# Fitting a nanobody to a DUF2591 protein

How can one binder satisfy a greasy patch, a charged side chain and a stretch of exposed backbone, all close together? That is the problem posed by this site on a DUF2591 domain-containing protein from Pseudomonadota. Covering nonpolar surface is generally favorable, but polar groups that lose their water need new partners.

Target sequence: MKSVNTRDLVGAALDWAVAMCEGLEPTITEGRRIWIGSKRPFDPSVSWADAGPIIAREAIGIRRHAGSHLWFAMRSADMGNGQTVDWAEHTVSGGKRYGGHSYQVHKRQQRFDGHTALIAAMRCWVGTKLGPTVEVPAVLI

Starting nanobody (VHH): QVQLQESGGGLVQAGGSLRLSCAASGSISDFIYAGWYRQAPGKQREFVAISYIKLIDYAGSVKGRFTISRDNAKNTVYLQMNSLEPEDTAVYYCNVRQDGVQYWGQGTQVTVSA

Co-folded model of the target and the binder:
Amino acid sequence: MKSVNTRDLVGAALDWAVAMCEGLEPTITEGRRIWIGSKRPFDPSVSWADAGPIIAREAIGIRRHAGSHLWFAMRSADMGNGQTVDWAEHTVSGGKRYGGHSYQVHKRQQRFDGHTALIAAMRCWVGTKLGPTVEVPAVLI
Amino acid sequence: QVQLQESGGGLVQAGGSLRLSCAASGSISDFIYAGWYRQAPGKQREFVAISYIKLIDYAGSVKGRFTISRDNAKNTVYLQMNSLEPEDTAVYYCNVRQDGVQYWGQGTQVTVSA
């Protein structure tokens, strides 16, 4: 596995990460295509048939940037807070409840960009579930 | 907020076994992701074992010796470490991810003597 930034996911790496967020069991074929149950391809980064149910279920809003070729995506639930949220990493150095603890809390990223509507939308879903980084098979990078 | 507490580290002789636990508290439901990472002195933190909902994977150096598992009823992630080697000496961290937030534990020391 290799750690990658969610906002950099494309192609099969993005498709694989979406499968993880959906609780699926993907396999990687020759040509680096993602398959579910060894029976059907799964490529929501380019397939509306695969992405559409996720977009509809999660109410992912998709919009083209004014004056550019980029798209962005954000869930409708996240649009209602009226704030832009940036990721920040911090470690809470520990209160010693059970021999020490810490946690890292990132501001939840709500907006994701992409060169296509589906890339933006699928990055949005992965970020919503897993946050700013994802562990993906190194063969897909 | 979610708080993570690792336990089960310590000193063990080579060939021995330890079981690490990572108990989550606070408002948490099923994790989409759980993982164990380690950092030896003077080295960068490295991947050890990960668990998505339906996929488990290991670093090559620990495969066949280490086993990640979950007990969702206890909100706890485990790492069973068998056939320990001196090279396994590190601080071990658990990481869980829920709702786009990544939580890290404080770490637990594992020391494997020759």
């Amino acid at each position: 596995m290799k750690s990658v930034n969610t906002r950099d996911l494309v192609g099969a790496a993005l498709d694989w990460a979406v499968a993880m967020c959906e609780g699926l069991e993907p396999t990687i074929t020759e040509g680096r295509r993602i398959w579910i149950g060894s029976k059907r391809p799964f490529d929501p980064s380019v397939s509306w048939a695969d992405a559409g149910p996720i977009i509809a279920r999660e109410a992912i809003g998709i919009r083209r940037h004014a004056g550019s070729h980029l798209w962005f995506a954000m869930r409708s639930a996240d649009m209602g807070n009226g704030q832009t949220v940036d990721w920040a990493e911090h470690t809470v150095s520990g209160g010693k409840r059970y021999g020490g603890h810490s946690y890292q809390v990132h501001k939840r990223q709500q907006r994701f960009d992409g060169h296509t509507a589906l890339i933006a939308a699928m990055r949005c879903w992965v970020g919503t579930k897993l946050g700013p980084t994802v562990e993906v098979p190194a063969v897909l990078i | 907020q979610v708080q993570l507490q690792e336990s089960g580290g310590g000193l063990v002789q080579a060939g021995g076994s330890l079981r690490l636990s990572c108990a989550a508290s606070g408002s948490i439901s099923d994790f989409i992701y759980a993982g164990w990472y380690r950092q030896a002195p003077g080295k960068q933190r490295e991947f050890v074992a990960i668990s998505y909902i339906k996929l488990i994977d290991y670093a090559g150096s620990v495969k066949g010796r280490f086993t990640i598992s979950r007990d969702n009823a206890k909100n706890t992630v485990y790492l069973q470490m068998n056939s320990l080697e001196p090279e396994d000496t590190a601080v071990y961290y658990c990481n869980v991810r829920q709702d786009g937030v990544q939580y890290w534990g404080q770490g637990t020391q594992v020391t494997v003597s020759a």

Both chains are numbered sequentially, without an antibody numbering scheme. The target offers nonpolar M1, W16, M20 and L130, acidic E25 and E135, and backbone groups from T128 to T133. Each variant is compared with the parent, meaning the best design so far. However believable they look, all the structures and binding effects here are computed, and none is measured.

## Y33R+I50L

Problem: Is Y33R+I50L a gain-of-affinity variant?

Solution: No, predicted affinity falls sharply. In the parent, binder Y33 and I50 both rest against target E135, and I50 also meets target M1. The variant has no reliable docking position. Arginine might seem a natural partner for glutamate, but it may be too long for this spot, and the reshaped side chain at 50 could also contribute.

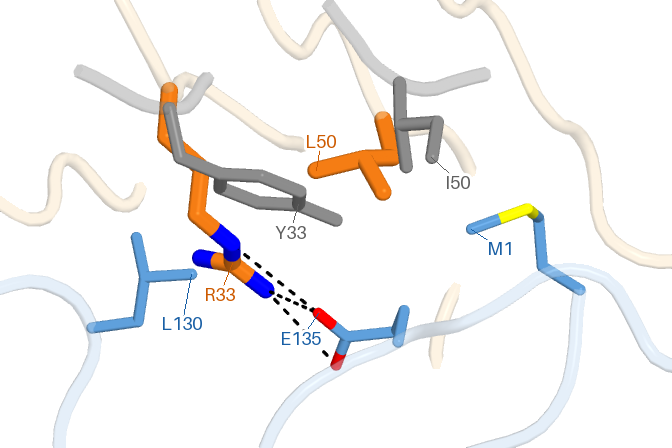
Y33R+I50L near target M1, L130 and E135, with old side chains gray, new ones orange and target residues blue. In every panel, a dashed line is a polar contact in that particular model; the text counts only contacts that most of the models share.

## Y33F+Q102W

Problem: Is binding enhanced by Y33F+Q102W?

Solution: No, it is predicted to be greatly diminished. Binder Y33 lies against target E135, while binder Q102 hydrogen-bonds to target T133 and to the backbone of L130 and T133. No convincing complex emerges for the variant. Tryptophan probably cannot reproduce the amide's bonds, although the two replacements are not separated here.

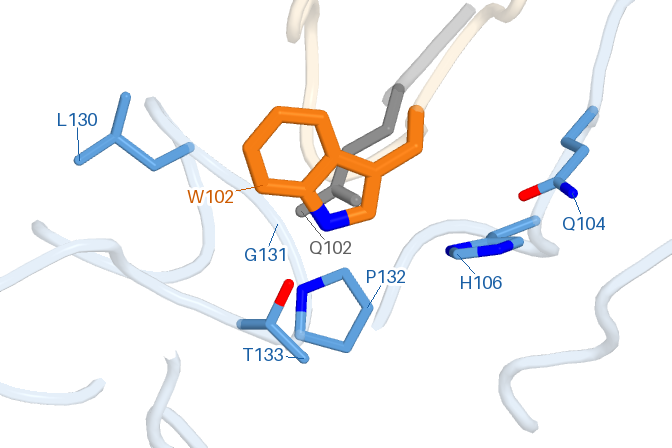
Q102W laid onto the parent's pose, with target L130, G131, P132 and T133.

## Y52F+D57S

Problem: Should I expect Y52F+D57S to leave binding intact, or change it?

Solution: Expect a change for the worse. Binder F52 still sits against target W16, M20 and L130, but without the hydroxyl it loses the hydrogen bond to the E135 backbone. Binder S57 touches target M1 as aspartate does. The missing bond is the likeliest cost, and a new salt bridge from binder K54 to target E25 apparently does not repay it.

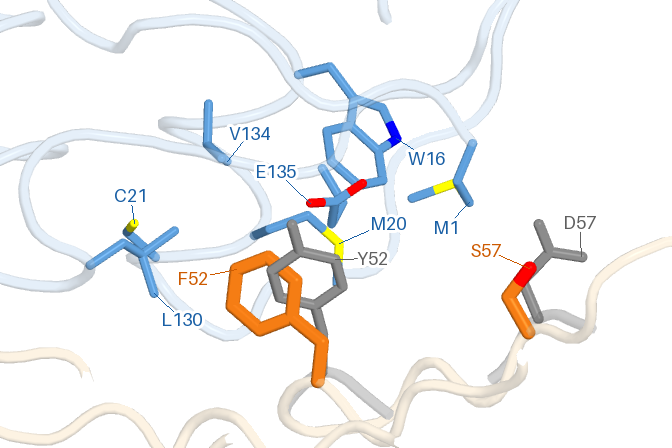
Y52F+D57S among target M1, W16, M20, L130 and E135.

## Y33W+G100F

Problem: How would you describe the impact of Y33W+G100F?

Solution: Strongly negative, by prediction. The parent sets Y33 against target E135, and its G100 makes backbone-to-backbone hydrogen bonds with target T128 and K129. With both positions enlarged, the binder cannot be placed with confidence. Crowding at either one is a plausible cause.

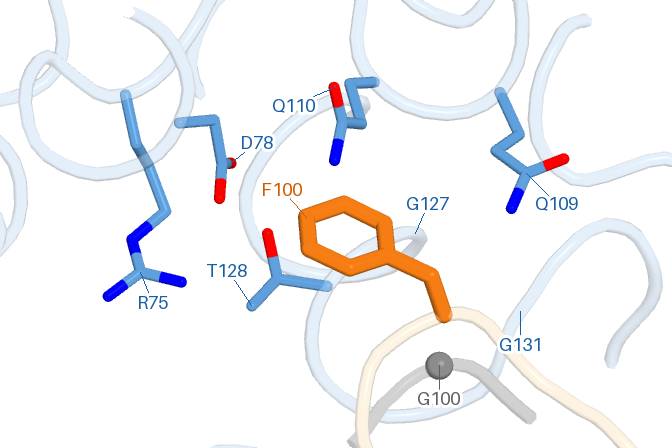
G100F near target Q109, Q110, G127 and T128.

## G100A+Y103F

Problem: Does G100A+Y103F strengthen the binder's hold?

Solution: No, modelled binding gets much weaker. Binder G100 bonds to the backbone of target T128 and K129, whereas binder Y103 has no lasting target contact. The variant finds no dependable fit. The added methyl may disturb the CDR3 loop, though an indirect effect from position 103 is also possible.

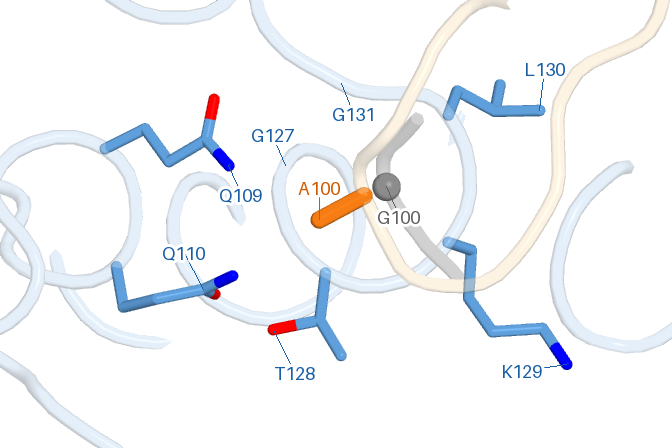
G100A beside target G127, T128, K129 and L130.

## Y52D+L55Y

Problem: Does Y52D+L55Y bring a gain in affinity?

Solution: No, it greatly reduces computed affinity. In the parent, Y52 covers target W16, M20 and L130 and bonds to the E135 backbone, while binder L55 leans on W16. The variant's placement is uncertain. Aspartate removes the ring and brings a charge toward nonpolar surface, which is probably costly whatever tyrosine does at 55.

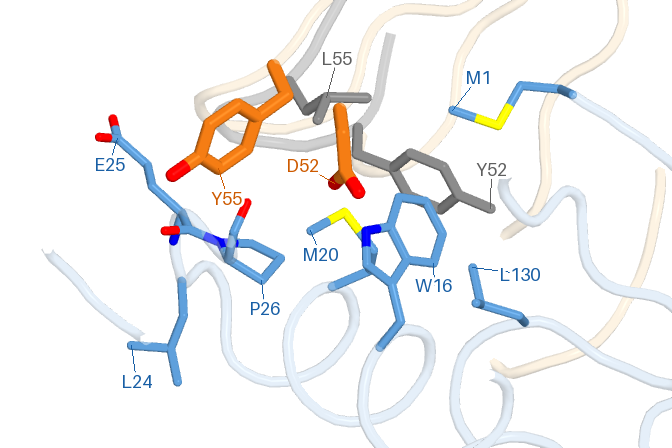
Y52D+L55Y superimposed on the parent's pose, with target W16, M20, E25 and L130.

## Y33R+K54N

Problem: Does the Y33R+K54N variant enhance binding?

Solution: No, predicted binding is much diminished. Binder Y33 starts against target E135, and binder K54 against target G23 and E25. Afterward there is no trustworthy arrangement to inspect. A second loss involving R33 casts suspicion on that arginine, but again it has a companion replacement.

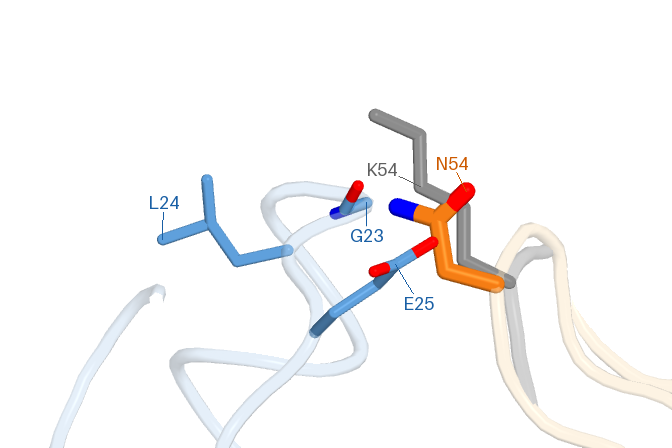
K54N laid onto the parent's pose beside target G23, L24 and E25.

## L55F+G100M

Problem: Will L55F+G100M leave binding intact, or change it?

Solution: It is expected to leave binding about the same. Binder F55 reaches target M1 and M20 as well as leucine's partner, W16. Binder M100 nestles against target Q110 and T128, keeping the backbone bond to T128 but losing the one to K129. The binder shifts, and its Y33 now meets target L130. Gains and losses may cancel, and glycine is evidently not indispensable at 100. The starting design remains the parent.

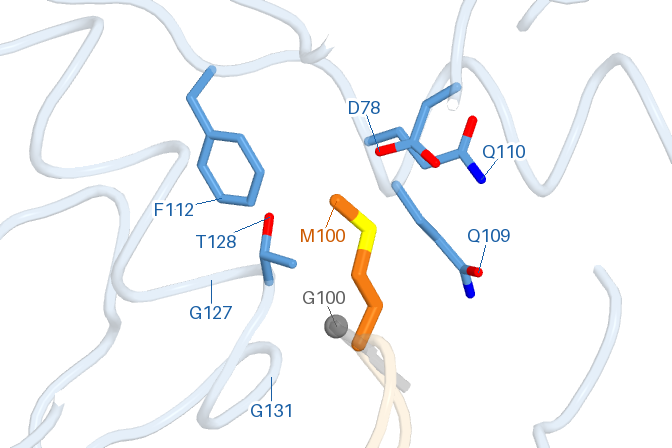
G100M near target Q109, Q110, F112 and T128.

## I50R+G100K

Problem: What impact does I50R+G100K have on binding?

Solution: Most likely a very negative one, according to the prediction. The parent's I50 touches target M1 and E135, and its G100 pairs with the target backbone. The variant settles into no clear binding mode. Two long, charged side chains may be hard to accommodate, even with a glutamate near position 50.

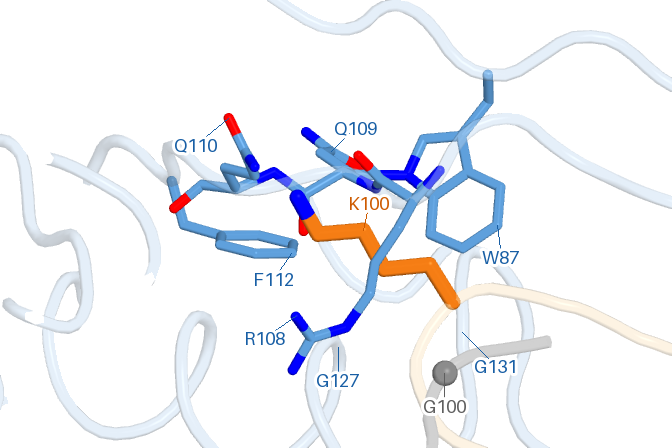
G100K overlaid on the parent's pose, with target R108, Q109, Q110 and G127.

## I50T+G100D

Problem: Does I50T+G100D tighten the binder's grip?

Solution: No, the computed grip is far weaker. Neither binder I50's packing with target M1 and E135 nor binder G100's backbone pairing has a reliably modelled counterpart. Threonine offers less nonpolar surface, and aspartate puts a charge close to the target backbone. Either could explain the loss.

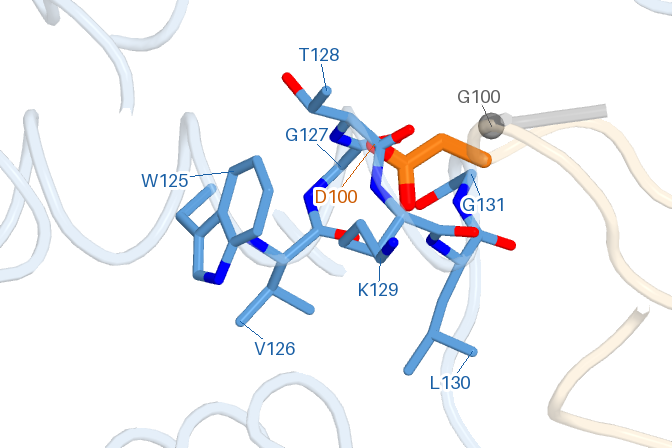
G100D laid onto the parent's pose near target G127, T128, K129 and L130.

## L55I+D99Y

Problem: Is L55I+D99Y a gain-of-affinity pair?

Solution: No, predicted affinity drops steeply. In the parent, L55 contacts target W16, and D99 only grazes target T128 and K129. The variant yields no credible complex, and those modest contacts do not explain so large a loss.

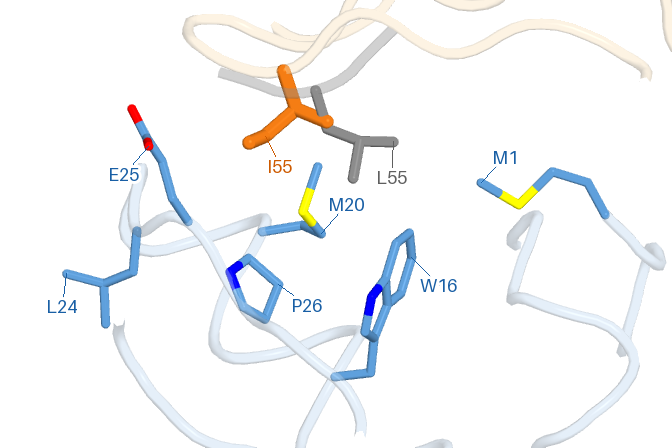
L55I beside target M1, W16, M20 and E25.

## I32V+L55F

Problem: Is binding to the target enhanced by I32V+L55F?

Solution: Yes, predicted binding is enhanced. Binder V32 keeps isoleucine's contact with target L130 and gives up the one with K129. Binder F55 again extends from target W16 to M1 and M20. A broad ring suits tryptophan and methionine, so fuller coverage is a reasonable explanation, though valine may share the credit. Both replacements pass into the new parent.

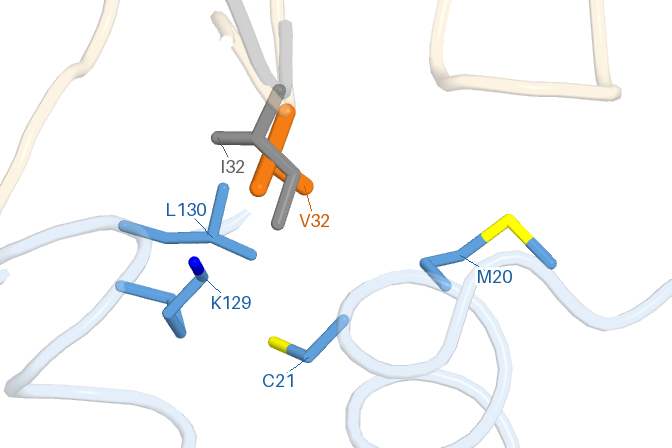
I32V near target M20, C21, K129 and L130.

## Q98K+Q102E

Problem: Should I expect Q98K+Q102E to preserve binding, or alter it?

Solution: Expect it to alter binding for the worse. Binder position 98 only brushes target K129, before and after. Binder E102 loses glutamine's hydrogen bonds to target L130 and T133, and the salt bridge from binder R97 to target E135 also disappears. Glutamate resembles glutamine in shape but cannot donate a hydrogen bond to a backbone carbonyl, which probably matters here.

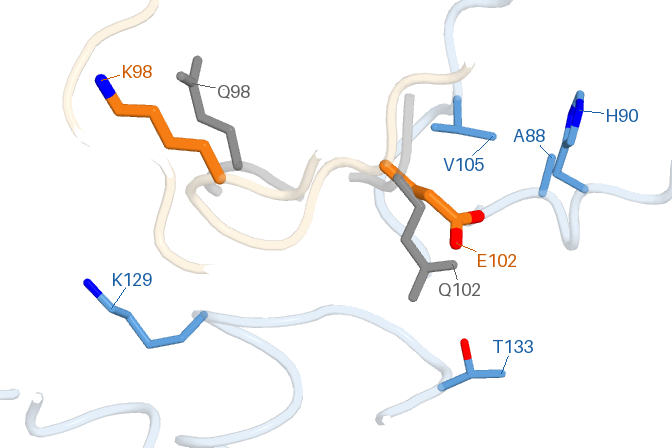
Q98K+Q102E with the parent laid onto the variant's pose, near target V105, K129 and T133.

## K54T+G100N

Problem: How would you describe the effect of K54T+G100N?

Solution: Severely negative, as modelled. The parent's K54 lies along target E25, and its G100 bonds to target T128 and K129. No well-defined complex is found for the variant. Asparagine may upset that backbone pairing, but shortening the lysine could hurt too.

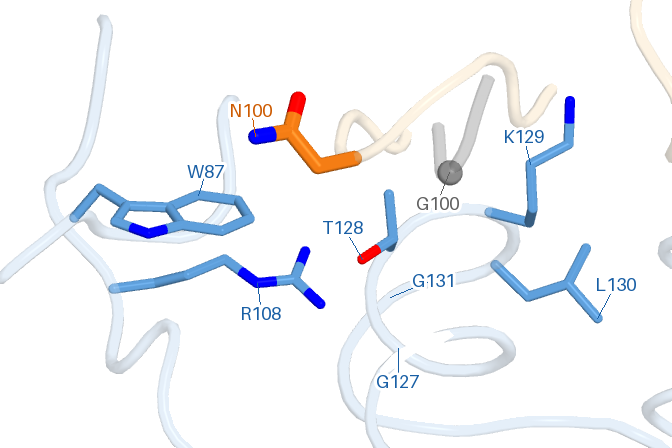
G100N among target R108, G127, T128 and K129.

## I28T+Y33F

Problem: Does I28T+Y33F strengthen how the binder holds the target?

Solution: Yes, it strengthens predicted binding. Binder position 28 makes no persistent contact in either form, and binder F33 rests on target E135 just as tyrosine does, so the contacts do not explain the gain. The result does point toward Q102W as the trouble in Y33F+Q102W, though the parent differs. T28 and F33 are both carried forward.

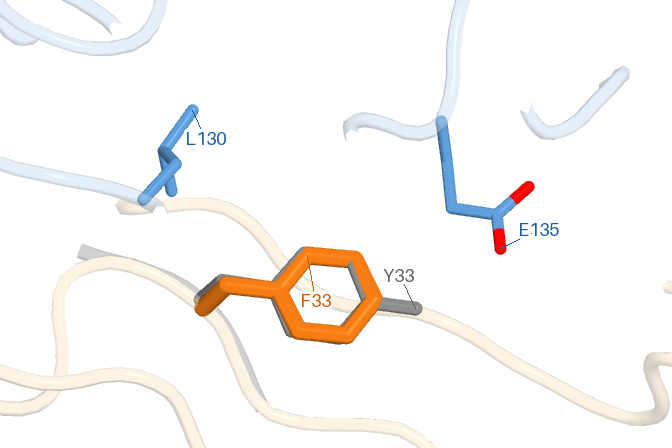
Y33F beside target L130 and E135.

## F55V+D57G

Problem: Does F55V+D57G raise affinity?

Solution: Yes, computed affinity improves. Binder V55 keeps phenylalanine's contact with target M20, releases M1 and W16, and picks up E25. Binder G57 loses aspartate's contact with target M1. Broader coverage therefore cannot be the explanation. Removing a negative charge near an acidic site may help, as may letting CDR2 settle differently, but neither replacement is tested alone. Both join the parent.

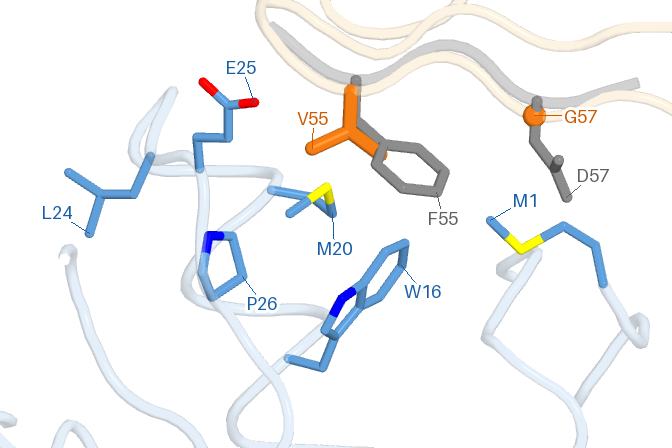
F55V+D57G near target M1, W16, M20 and E25.

## F33S+D99A

Problem: Is binding enhanced in the F33S+D99A variant?

Solution: No, it is predicted to be essentially unaltered. Binder S33 loses the ring's contact with target E135, and binder A99 still skims target T128 and K129 but no longer R108. Elsewhere, binder I50 leaves target M1, and binder Q102 loses its bonds to the target backbone. In exchange, binder F47 meets target E135, while binder Y58 and R97 bond to the backbone of target M1 and L130, respectively. These shifts may balance, and the parent is kept.

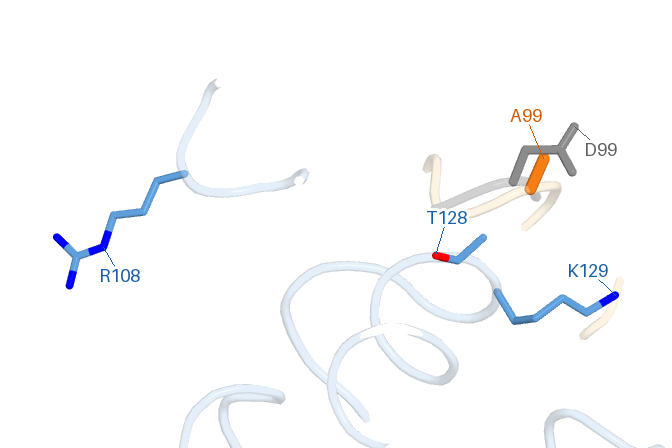
D99A beside target R108, T128 and K129.

## I28T+I32V+Y33F+L55V+D57G

The best design overall carries these five replacements. Its predicted binding is far better than that of the starting nanobody, and its interface is modelled with confidence.

Final sequence: QVQLQESGGGLVQAGGSLRLSCAASGSTSDFVFAGWYRQAPGKQREFVAISYIKVIGYAGSVKGRFTISRDNAKNTVYLQMNSLEPEDTAVYYCNVRQDGVQYWGQGTQVTVSA

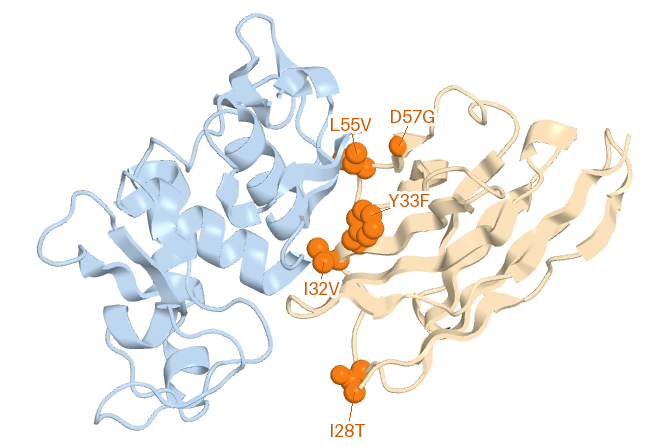
The whole final complex, with the target pale blue, the binder pale orange and the side chains that differ from the start as orange spheres.

## What does this target want from a binder?

The predictions favor a preserved set of polar contacts. Binder Y37 hydrogen-bonds to target E135, and binder R97 forms a salt bridge with it while bonding to the target's T133 backbone. Binder Q102 supplies an amide for target L130 and T133. Tyrosine at binder 52 answers both demands of the site, with a ring for target W16, M20 and L130 and a hydroxyl for the E135 backbone.

They also favor keeping isoleucine at binder 50, against target M1 and E135, and glycine at binder 100, against the backbone of target T128 and K129. Methionine, alongside L55F, is the only alternative tried at 100 that avoids a large predicted loss.

Other binder positions allow more freedom. The favored combination has valine at 32 and 55, phenylalanine at 33, glycine at 57 and threonine at 28. Phenylalanine also serves at 55, and serine is tolerated at 33.

The predictions argue against arginine or tryptophan at binder 33, a charge at 50, 52, 100 or 102, and removal of the hydrogen-bond donors at 52 and 102. Because every variant pairs two replacements, these preferences for single positions remain inferences.